The surface that the binder covered on its target, an archaeal DUF3467 domain-containing protein, ran along a helical stretch rich in aromatic and charged side chains and onto neighboring strands and loops. The binder was a 92-residue minibinder that met this surface with two helices. All structures and outcomes described here were computed, and none was measured.

Target sequence: MEDISIKFSKDYKKVYVSGSVGGYSKGEFRINFYSHAESSDEGKTTFFVPITVILTPFAAKDLARWLKEKIEEYEERYGEISEEEVDKVREFERRYREIEDQYDVEEEDI

Starting binder sequence: SELEKKVEVMEENLKKSLRALKREFLGVRQSGNEDHRAIADSGASDKEIKKRLKKLHEIYNKKYDILLAKLQGLEKVDAEIHRLEKEIAEQQ

The predicted pose of the binder on its target:
């Protein structure tokens, strides 16, 4: 029924990532997938990035839809991924940023 | 002035506490990802994985509540610093 062939590049490898930082311009989305992040005593956050993925806006939107569908399939099988937990992480980041902006906690002009 | 010096100390202590809290937050996130991966790689049945994931979510929800509570404490210190800075400005 479906006839799918997958070939891996010569440099193929699996990378384990725990989050992402990135951005976009009119022509691309840039996702820096990091394995972990550290905060120094000077307040600088460092992200350790084993891979950066660059996508057209169309490809980024398609990926987001594909992920949503796969997450829904996952949740049906294994139970709901906690939206509450995700919301708390984002709330912490937002509120922390508000204080950080008032104080030079993170001097980052590399 | 003595008040200005007091505020400077409060600001420096707040910065140190914010940096420590950020490290704790990042550590909890990393720990959560590692625990999730261990469950996924365990070889357990789907039913057992579902059970363990539910427990994991409960644990980490509580850990983030603790972090948010600590952040709230630091937000109160920030508010007090602003109050004192306003008093200093009004006295000049």
């Amino acid at each position: 029924m479906e006839d799918i062939s997958i070939k891996f590049s010569k440099d193929y490898k699996k990378v384990y990532v725990s989050g992402s930082v990135g951005g976009y311009s009119k022509g691309e989305f840039r996702i820096n997938f990091y394995s972990h992040a550290e905060s120094s005593d000077e307040g600088k956050t460092t992200f350790f990035v084993p891979i950066t993925v660059i996508l057209t806006p169309f490809a980024a939107k398609d990926l987001a839809r594909w992920l949503k569908e796969k997450i829904e399939e996952y949740e049906e099988r294994y139970g709901e991924i906690s939206e509450e937990e995700v919301d708390k992480v984002r709330e912490f980041e937002r509120r922390y940023r508000e204080i950080e902006d008032q104080y030079d906690v993170e001097e980052e002009d590399i | 002035s003595e008040l200005e010096k007091k505020v400077e100390v409060m600001e420096e202590n707040l910065k140190k506490s914010l940096r420590a809290l950020k490290r704790e937050f990042l550590g909890v996130r990393q720990s959560g990802n590692e625990d999730h991966r261990a469950i996924a790689d365990s070889g357990a049945s789907d039913k057992e994985i579902k059970k363990r994931l539910k427990k994991l979510h409960e644990i980490y929800n509580k850990k983030y509540d603790i972090l948010l509570a600590k952040l709230q404490g630091l937000e109160k210190v920030d508010a007090e610093i602003h109050r004192l800075e306003k008093e200093i400005a009004e006295q000049q």

At the start, binder L18, L21 and F25 on helix 1 and L67, L68 and L71 on helix 2 lay around target F92 and Y96. Helix 1 also reached the strands, while helix 2 extended to target Y78. Each candidate was made by editing the working design, initially the starting binder, and was then compared with it.

The first candidate carried K22Y and R23L on helix 1. Binder K22 had rested on target Y96, and R23 had touched target S39 and formed a salt bridge with D41. The pair was level with the working design by the score and was not kept. The tyrosine added a hydrogen bond to target E93, while the leucine gave up the salt bridge and touched E38, so gain and loss may have offset each other.

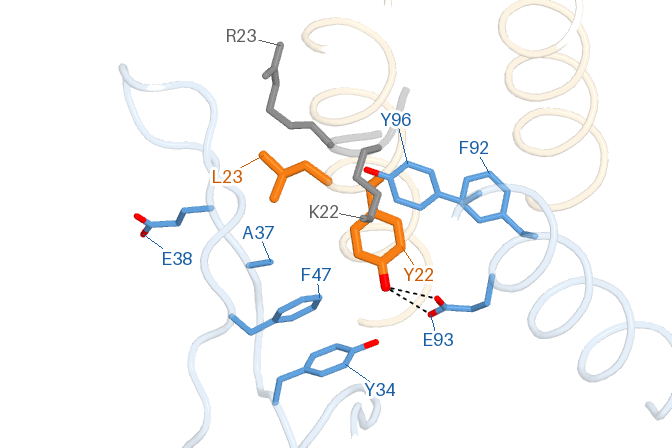
K22Y and R23L near target E38, E93 and Y96, with old side chains in gray, new ones in orange and target residues in blue. The close-ups each come from a single predicted structure, whose polar contacts are dashed; a bond that most other predictions lack is treated as absent in the text.

Next, K22D was combined with L71F, which replaced a helix 2 leucine lying against target F92, R95 and Y96. This candidate was inferior by the score. The aspartate hydrogen-bonded to target S39 and the phenylalanine reached I99, but binder L67 lost contact with target F92. The ring may have crowded the core, although an acid facing an already acidic target could also have been responsible.

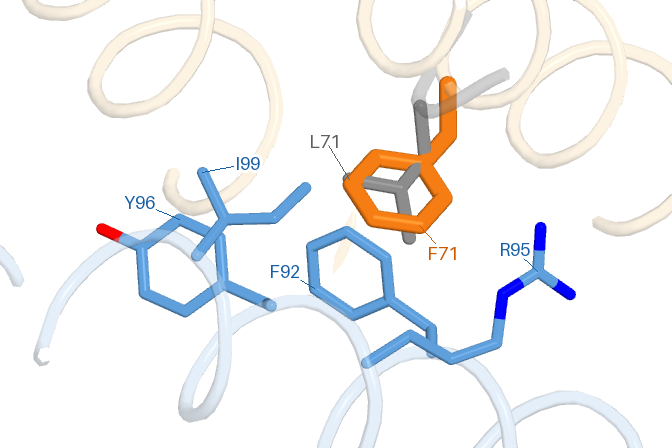
L71F among target F92, R95, Y96 and I99.

H57Y changed a helix 2 histidine that lay on target loop residues I81 and S82 and hydrogen-bonded to target E85. Superior by the score, this candidate became the working design. The tyrosine kept the loop contacts without the hydrogen bond, and binder R29 gained a hydrogen bond to target Y34. The larger ring may have covered the loop better, though the contacts did not settle the cause.

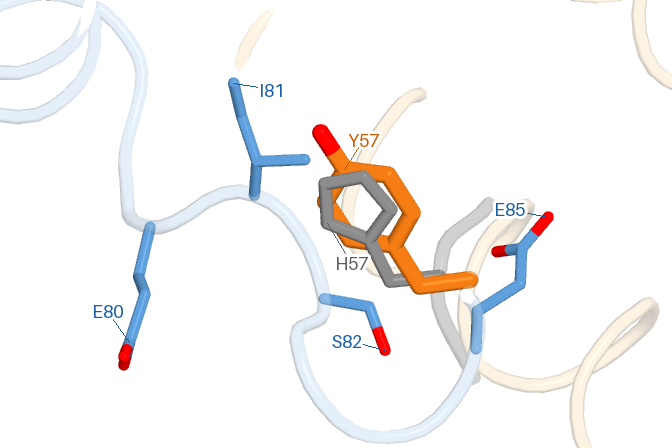
H57Y beside target I81, S82 and E85.

N33T altered a helix 1 residue touching target S18, and the accompanying E85Y altered a binder helix 2 residue with no lasting target contact. The score did not separate this candidate from the working design. The threonine still touched S18 and the tyrosine found no steady partner, leaving the interface much as before.

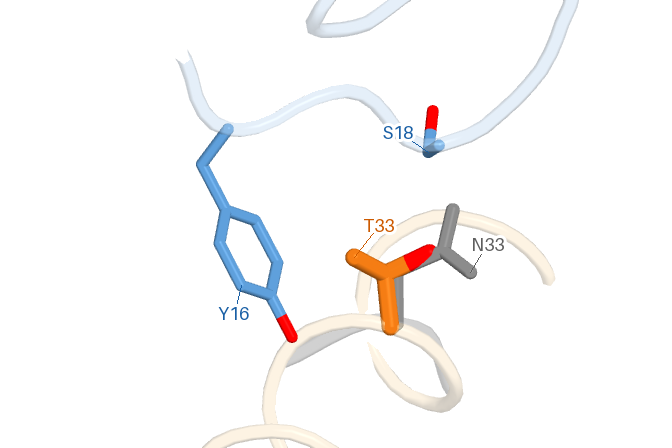
N33T near target Y16 and S18.

N61F replaced a helix 2 asparagine that touched target E84 and hydrogen-bonded to S82, K88 and the backbone of E85. By the score, the result was inferior. The phenylalanine leaned on target E84 and K88 but made none of those bonds. This polar patch probably needed a small side chain able to both donate and accept hydrogen bonds.

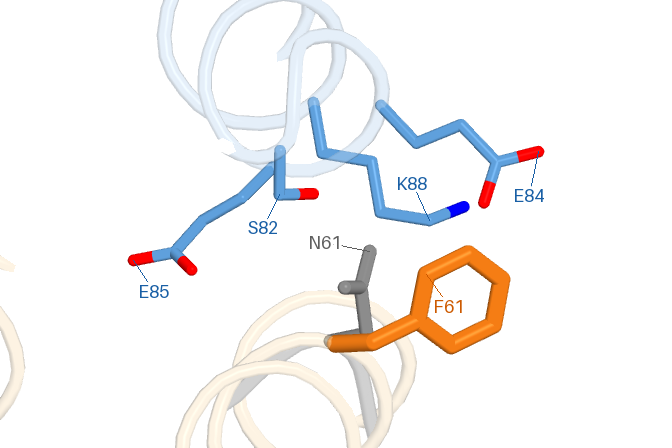
N61F with target S82, E84, E85 and K88.

Helix 1 then received K15R and F25W. The lysine had touched target Y103, and the phenylalanine had lain on target V89, F92 and E93. The candidate came out even by the score. The arginine hydrogen-bonded to the backbone of Y103 and the tryptophan kept the old partners, suggesting room for a larger ring without an evident benefit.

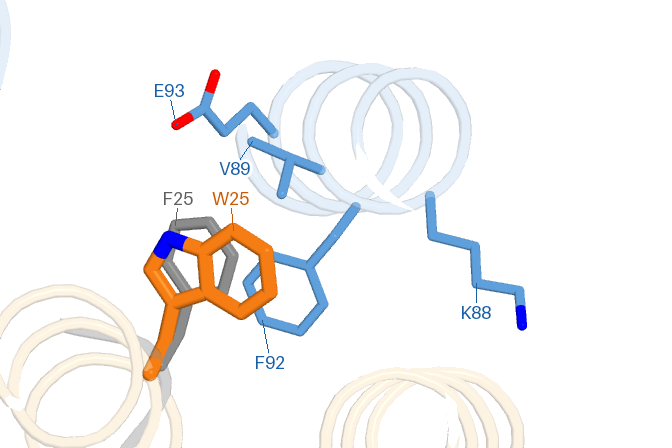
F25W against target V89, F92 and E93.

K22Y was also tried alone, again replacing the lysine on target Y96. It made no difference by the score. The tyrosine hydrogen-bonded to target E93, while binder L18 lost its backbone hydrogen bond to Y96, so the added contact may have been only a trade.

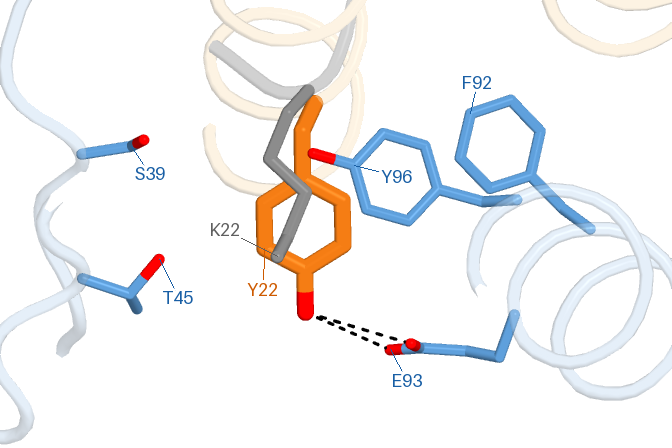
K22Y near target E93 and Y96.

On helix 2, Y57F removed the hydroxyl from the ring on target I81 and S82, and E75R replaced a glutamate that touched target I99 and formed a salt bridge with R95. Together they proved inferior by the score. The phenylalanine kept its contacts. The arginine paired with target E98 but brought positive charge close to R95, a plausible cause, although the missing hydroxyl could not be excluded.

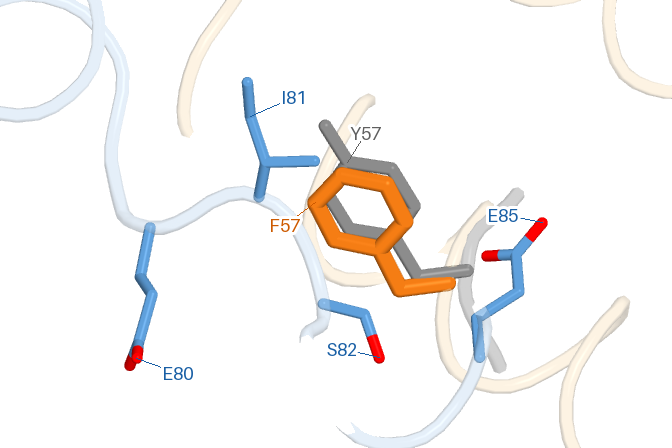
Y57F beside target I81, S82 and E85.

Another candidate joined D46L to Y57D. On helix 2, the aspartate had touched target Y78 and formed a salt bridge with R77, and the tyrosine had covered target I81 and S82. The score marked it as inferior. The leucine kept contact but lost the charge pair, and the new aspartate hydrogen-bonded to S82 while sitting close to the negative target E85. Either the lost attraction or the new repulsion could have hurt.

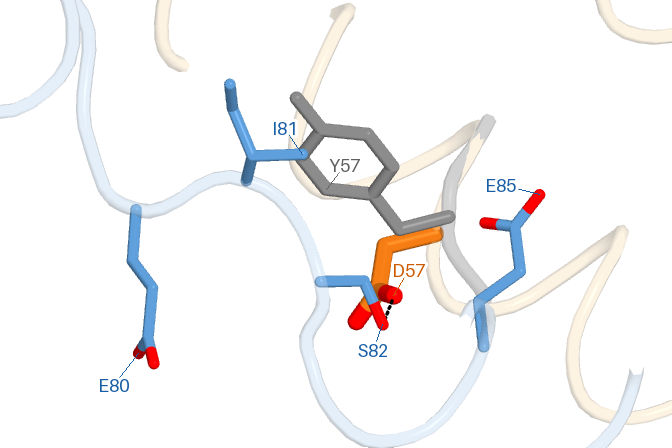
Y57D with target I81, S82 and E85.

E11K reversed the charge of a helix 1 residue that only grazed target Y103. The candidate tied with the working design by the score. The lysine settled against Y103, but this peripheral contact apparently counted for little.

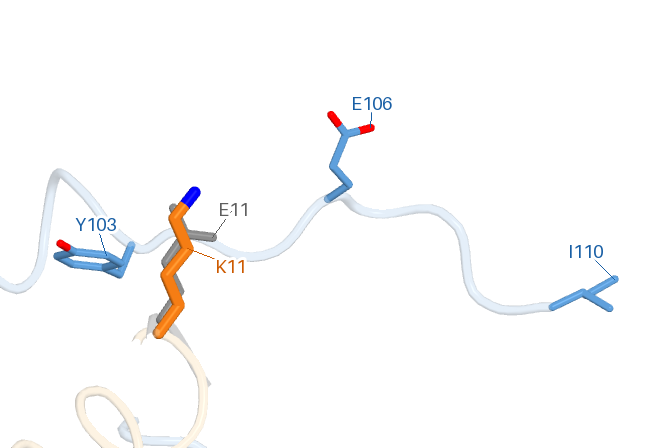
E11K near target Y103, E106 and I110.

R29N shortened a helix 1 arginine that touched target V89, hydrogen-bonded to Y34 and formed a salt bridge with E93. With it came Q72L, at a helix 2 position that brushed target R95. By the score, nothing changed. The asparagine held no steady contact and the leucine remained marginal, so the arginine's many contacts seemed to overstate its importance.

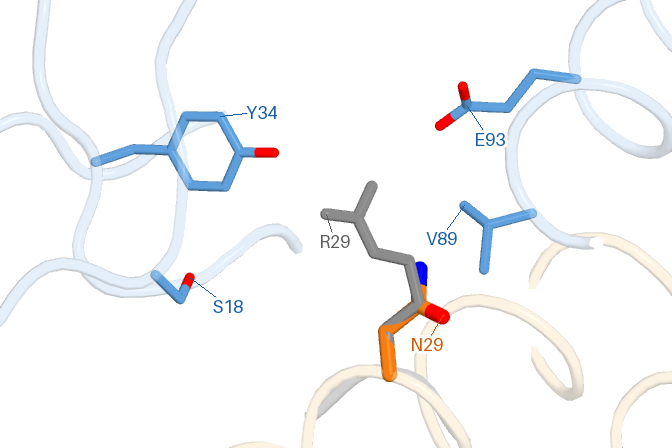
R29N with target Y34, V89 and E93.

F25K and L68F both altered residues bordering target F92. The phenylalanine had also touched target V89 and E93, and the leucine target K88 and E91. This combination was inferior by the score. The lysine formed a salt bridge with E93 but left V89, the new ring reached R95, and binder N61 lost its hydrogen bond to target S82. Reduced nonpolar cover at 25 or excess bulk at 68 may have unsettled the fit.

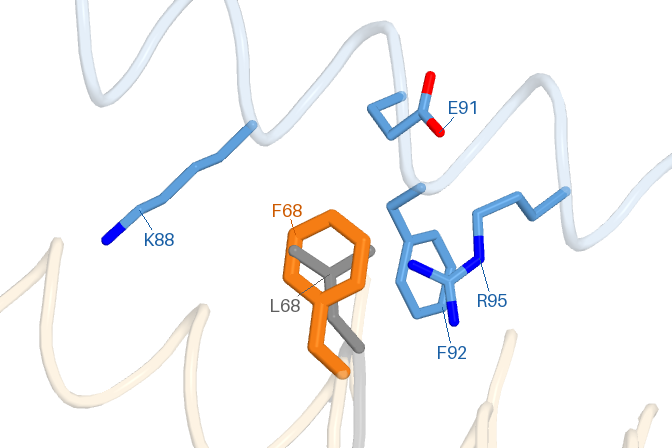
L68F among target K88, E91, F92 and R95.

K22M replaced the lysine on target Y96, while I49V trimmed a helix 2 residue on target Y78. The outcome was neutral by the score. Both contacts survived and the methionine also touched target S39, suggesting that neither the charge nor the extra carbon was essential.

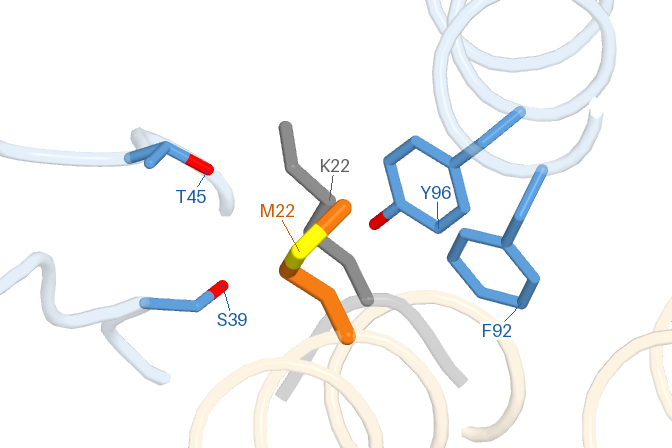
K22M near target S39 and Y96.

Y60R and L74I changed helix 2 residues that scarcely reached target E85 and I99, respectively. The score placed this candidate as inferior. The arginine formed a salt bridge with E85 and the isoleucine remained marginal, but binder N61 no longer rested on target E84 and E85. The arginine may have disturbed its neighbor, or the branched isoleucine may have suited the helix less well.

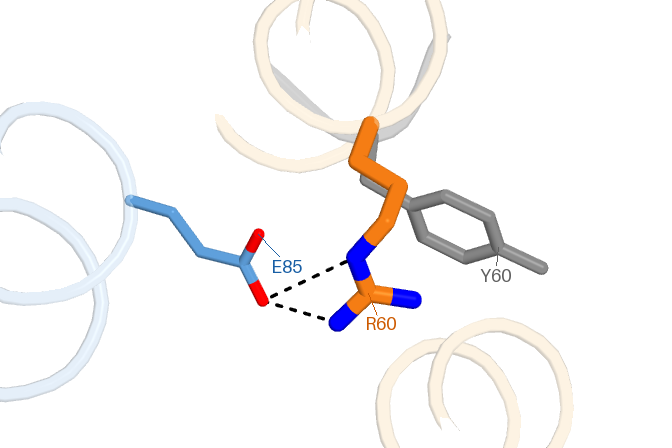
Y60R beside target E85.

F25Y and L26Y edited adjacent helix 1 residues, the first lying on target V89, F92 and E93 and the second on target A37. The pair was superior by the score and was carried forward. Binder Y25 left V89 but hydrogen-bonded to E93, and Y26 spread across the target strands to T45 and F47. Binder K22 also gained a salt bridge with target E100. The hydrogen bond and the broader cover were both plausible contributors, and neither edit was tested alone.

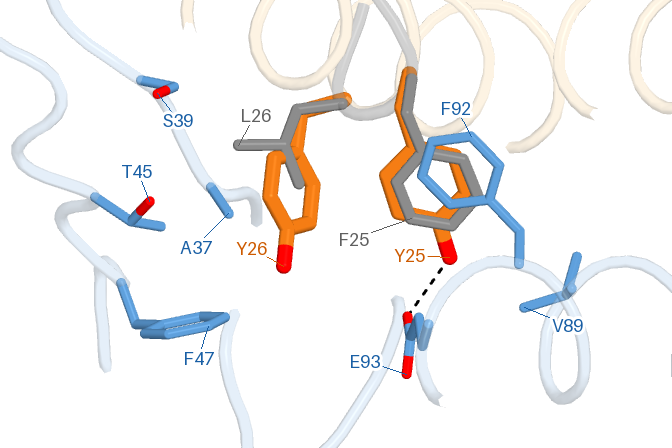
F25Y and L26Y with target A37, T45, F47, F92 and E93.

K22S removed a lysine that by then touched target S39 and Y96, hydrogen-bonded to T45 and paired with E100. The candidate matched the working design by the score. The serine hydrogen-bonded to S39 and still touched Y96, which suggested that the salt bridge was dispensable.

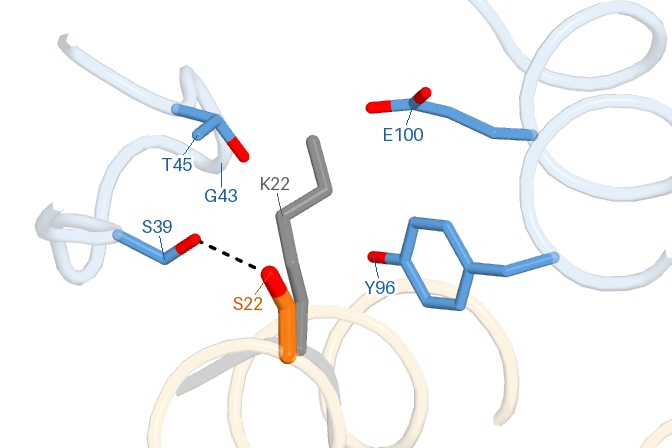
K22S with target S39, T45, Y96 and E100.

R23K exchanged an arginine that lay along target S39, S40 and D41 and formed a salt bridge with D41. The score showed no change. The lysine lost S40 but kept the charge pair, as might be expected of so conservative an edit.

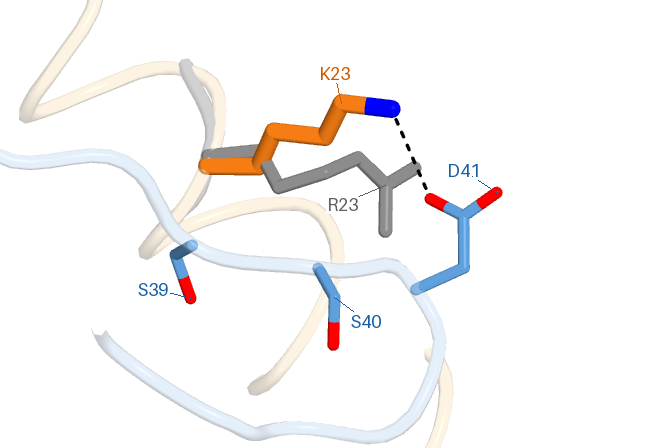
R23K beside target S39, S40 and D41.

On helix 1, R19Y replaced an arginine that touched target E42 and G43 and paired with E107, and Q30N shortened a residue grazing target H36. This candidate was neither superior nor inferior by the score. The tyrosine added contacts with target D41 and V105, and the asparagine hydrogen-bonded to the backbone of A37, perhaps making up for the lost salt bridge.

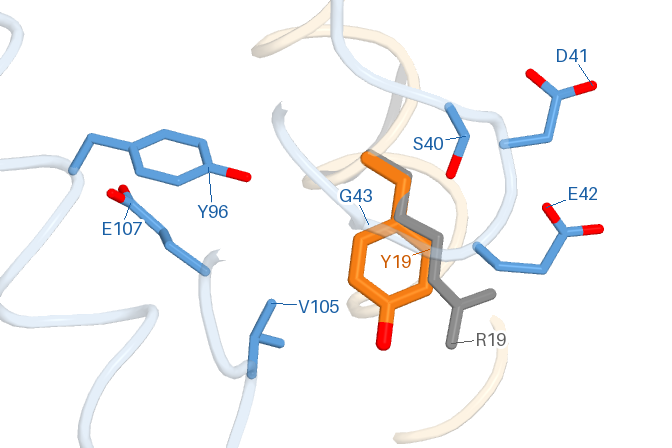
R19Y among target D41, E42, G43, V105 and E107.

R23K, at the arginine paired with target D41, was then combined with Y60N, at the tyrosine brushing target E85. The two designs were equivalent by the score. The lysine kept the salt bridge and the asparagine hydrogen-bonded to E85, so position 60 did not appear to require a ring.

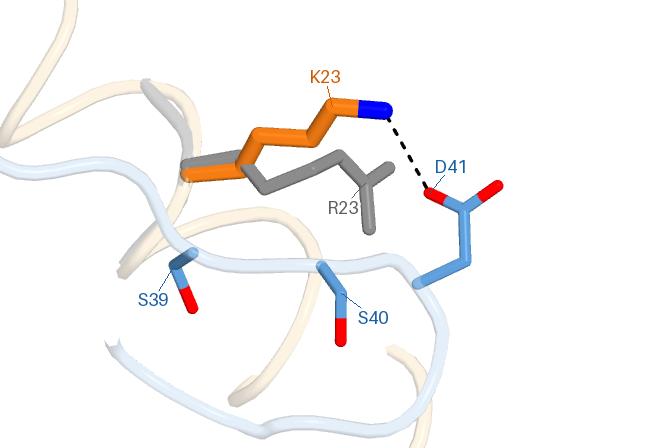
R23K near target S39, S40 and D41.

The best design overall carried H57Y, F25Y and L26Y. It was superior to the start by the score, and its interface was predicted with confidence.

Final binder sequence: SELEKKVEVMEENLKKSLRALKREYYGVRQSGNEDHRAIADSGASDKEIKKRLKKLYEIYNKKYDILLAKLQGLEKVDAEIHRLEKEIAEQQ

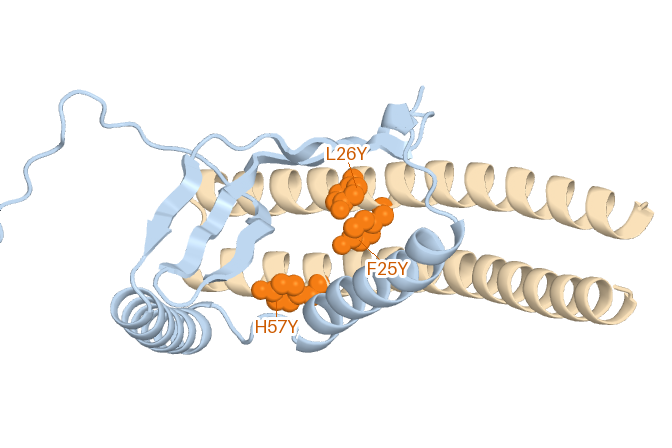
The final complex, with the target in pale blue, the binder in pale orange and side chains differing from the start as orange spheres.

The predictions favored a nonpolar core around target F92 and Y96, supplied by binder leucines 18, 21, 67, 68 and 71. They favored tyrosine at binder 57 over the target's I81 and S82, and tyrosines at 25 and 26 as a pair, one reaching target E93 and the other covering A37, T45 and F47. They also supported keeping the hydrogen-bonding asparagine at binder 61 and, less certainly, the acids at 46 and 75 opposite target R77 and R95. Binder positions 11, 19, 22, 23 and 29 tolerated varied changes, and an added polar contact was often not enough to help. The clearest edit to avoid was phenylalanine at 61. On the weaker evidence of paired edits, the predictions also disfavored bulkier rings at 68 and 71, lysine at 25, arginine at 60, and like charges placed beside target E85 or R95.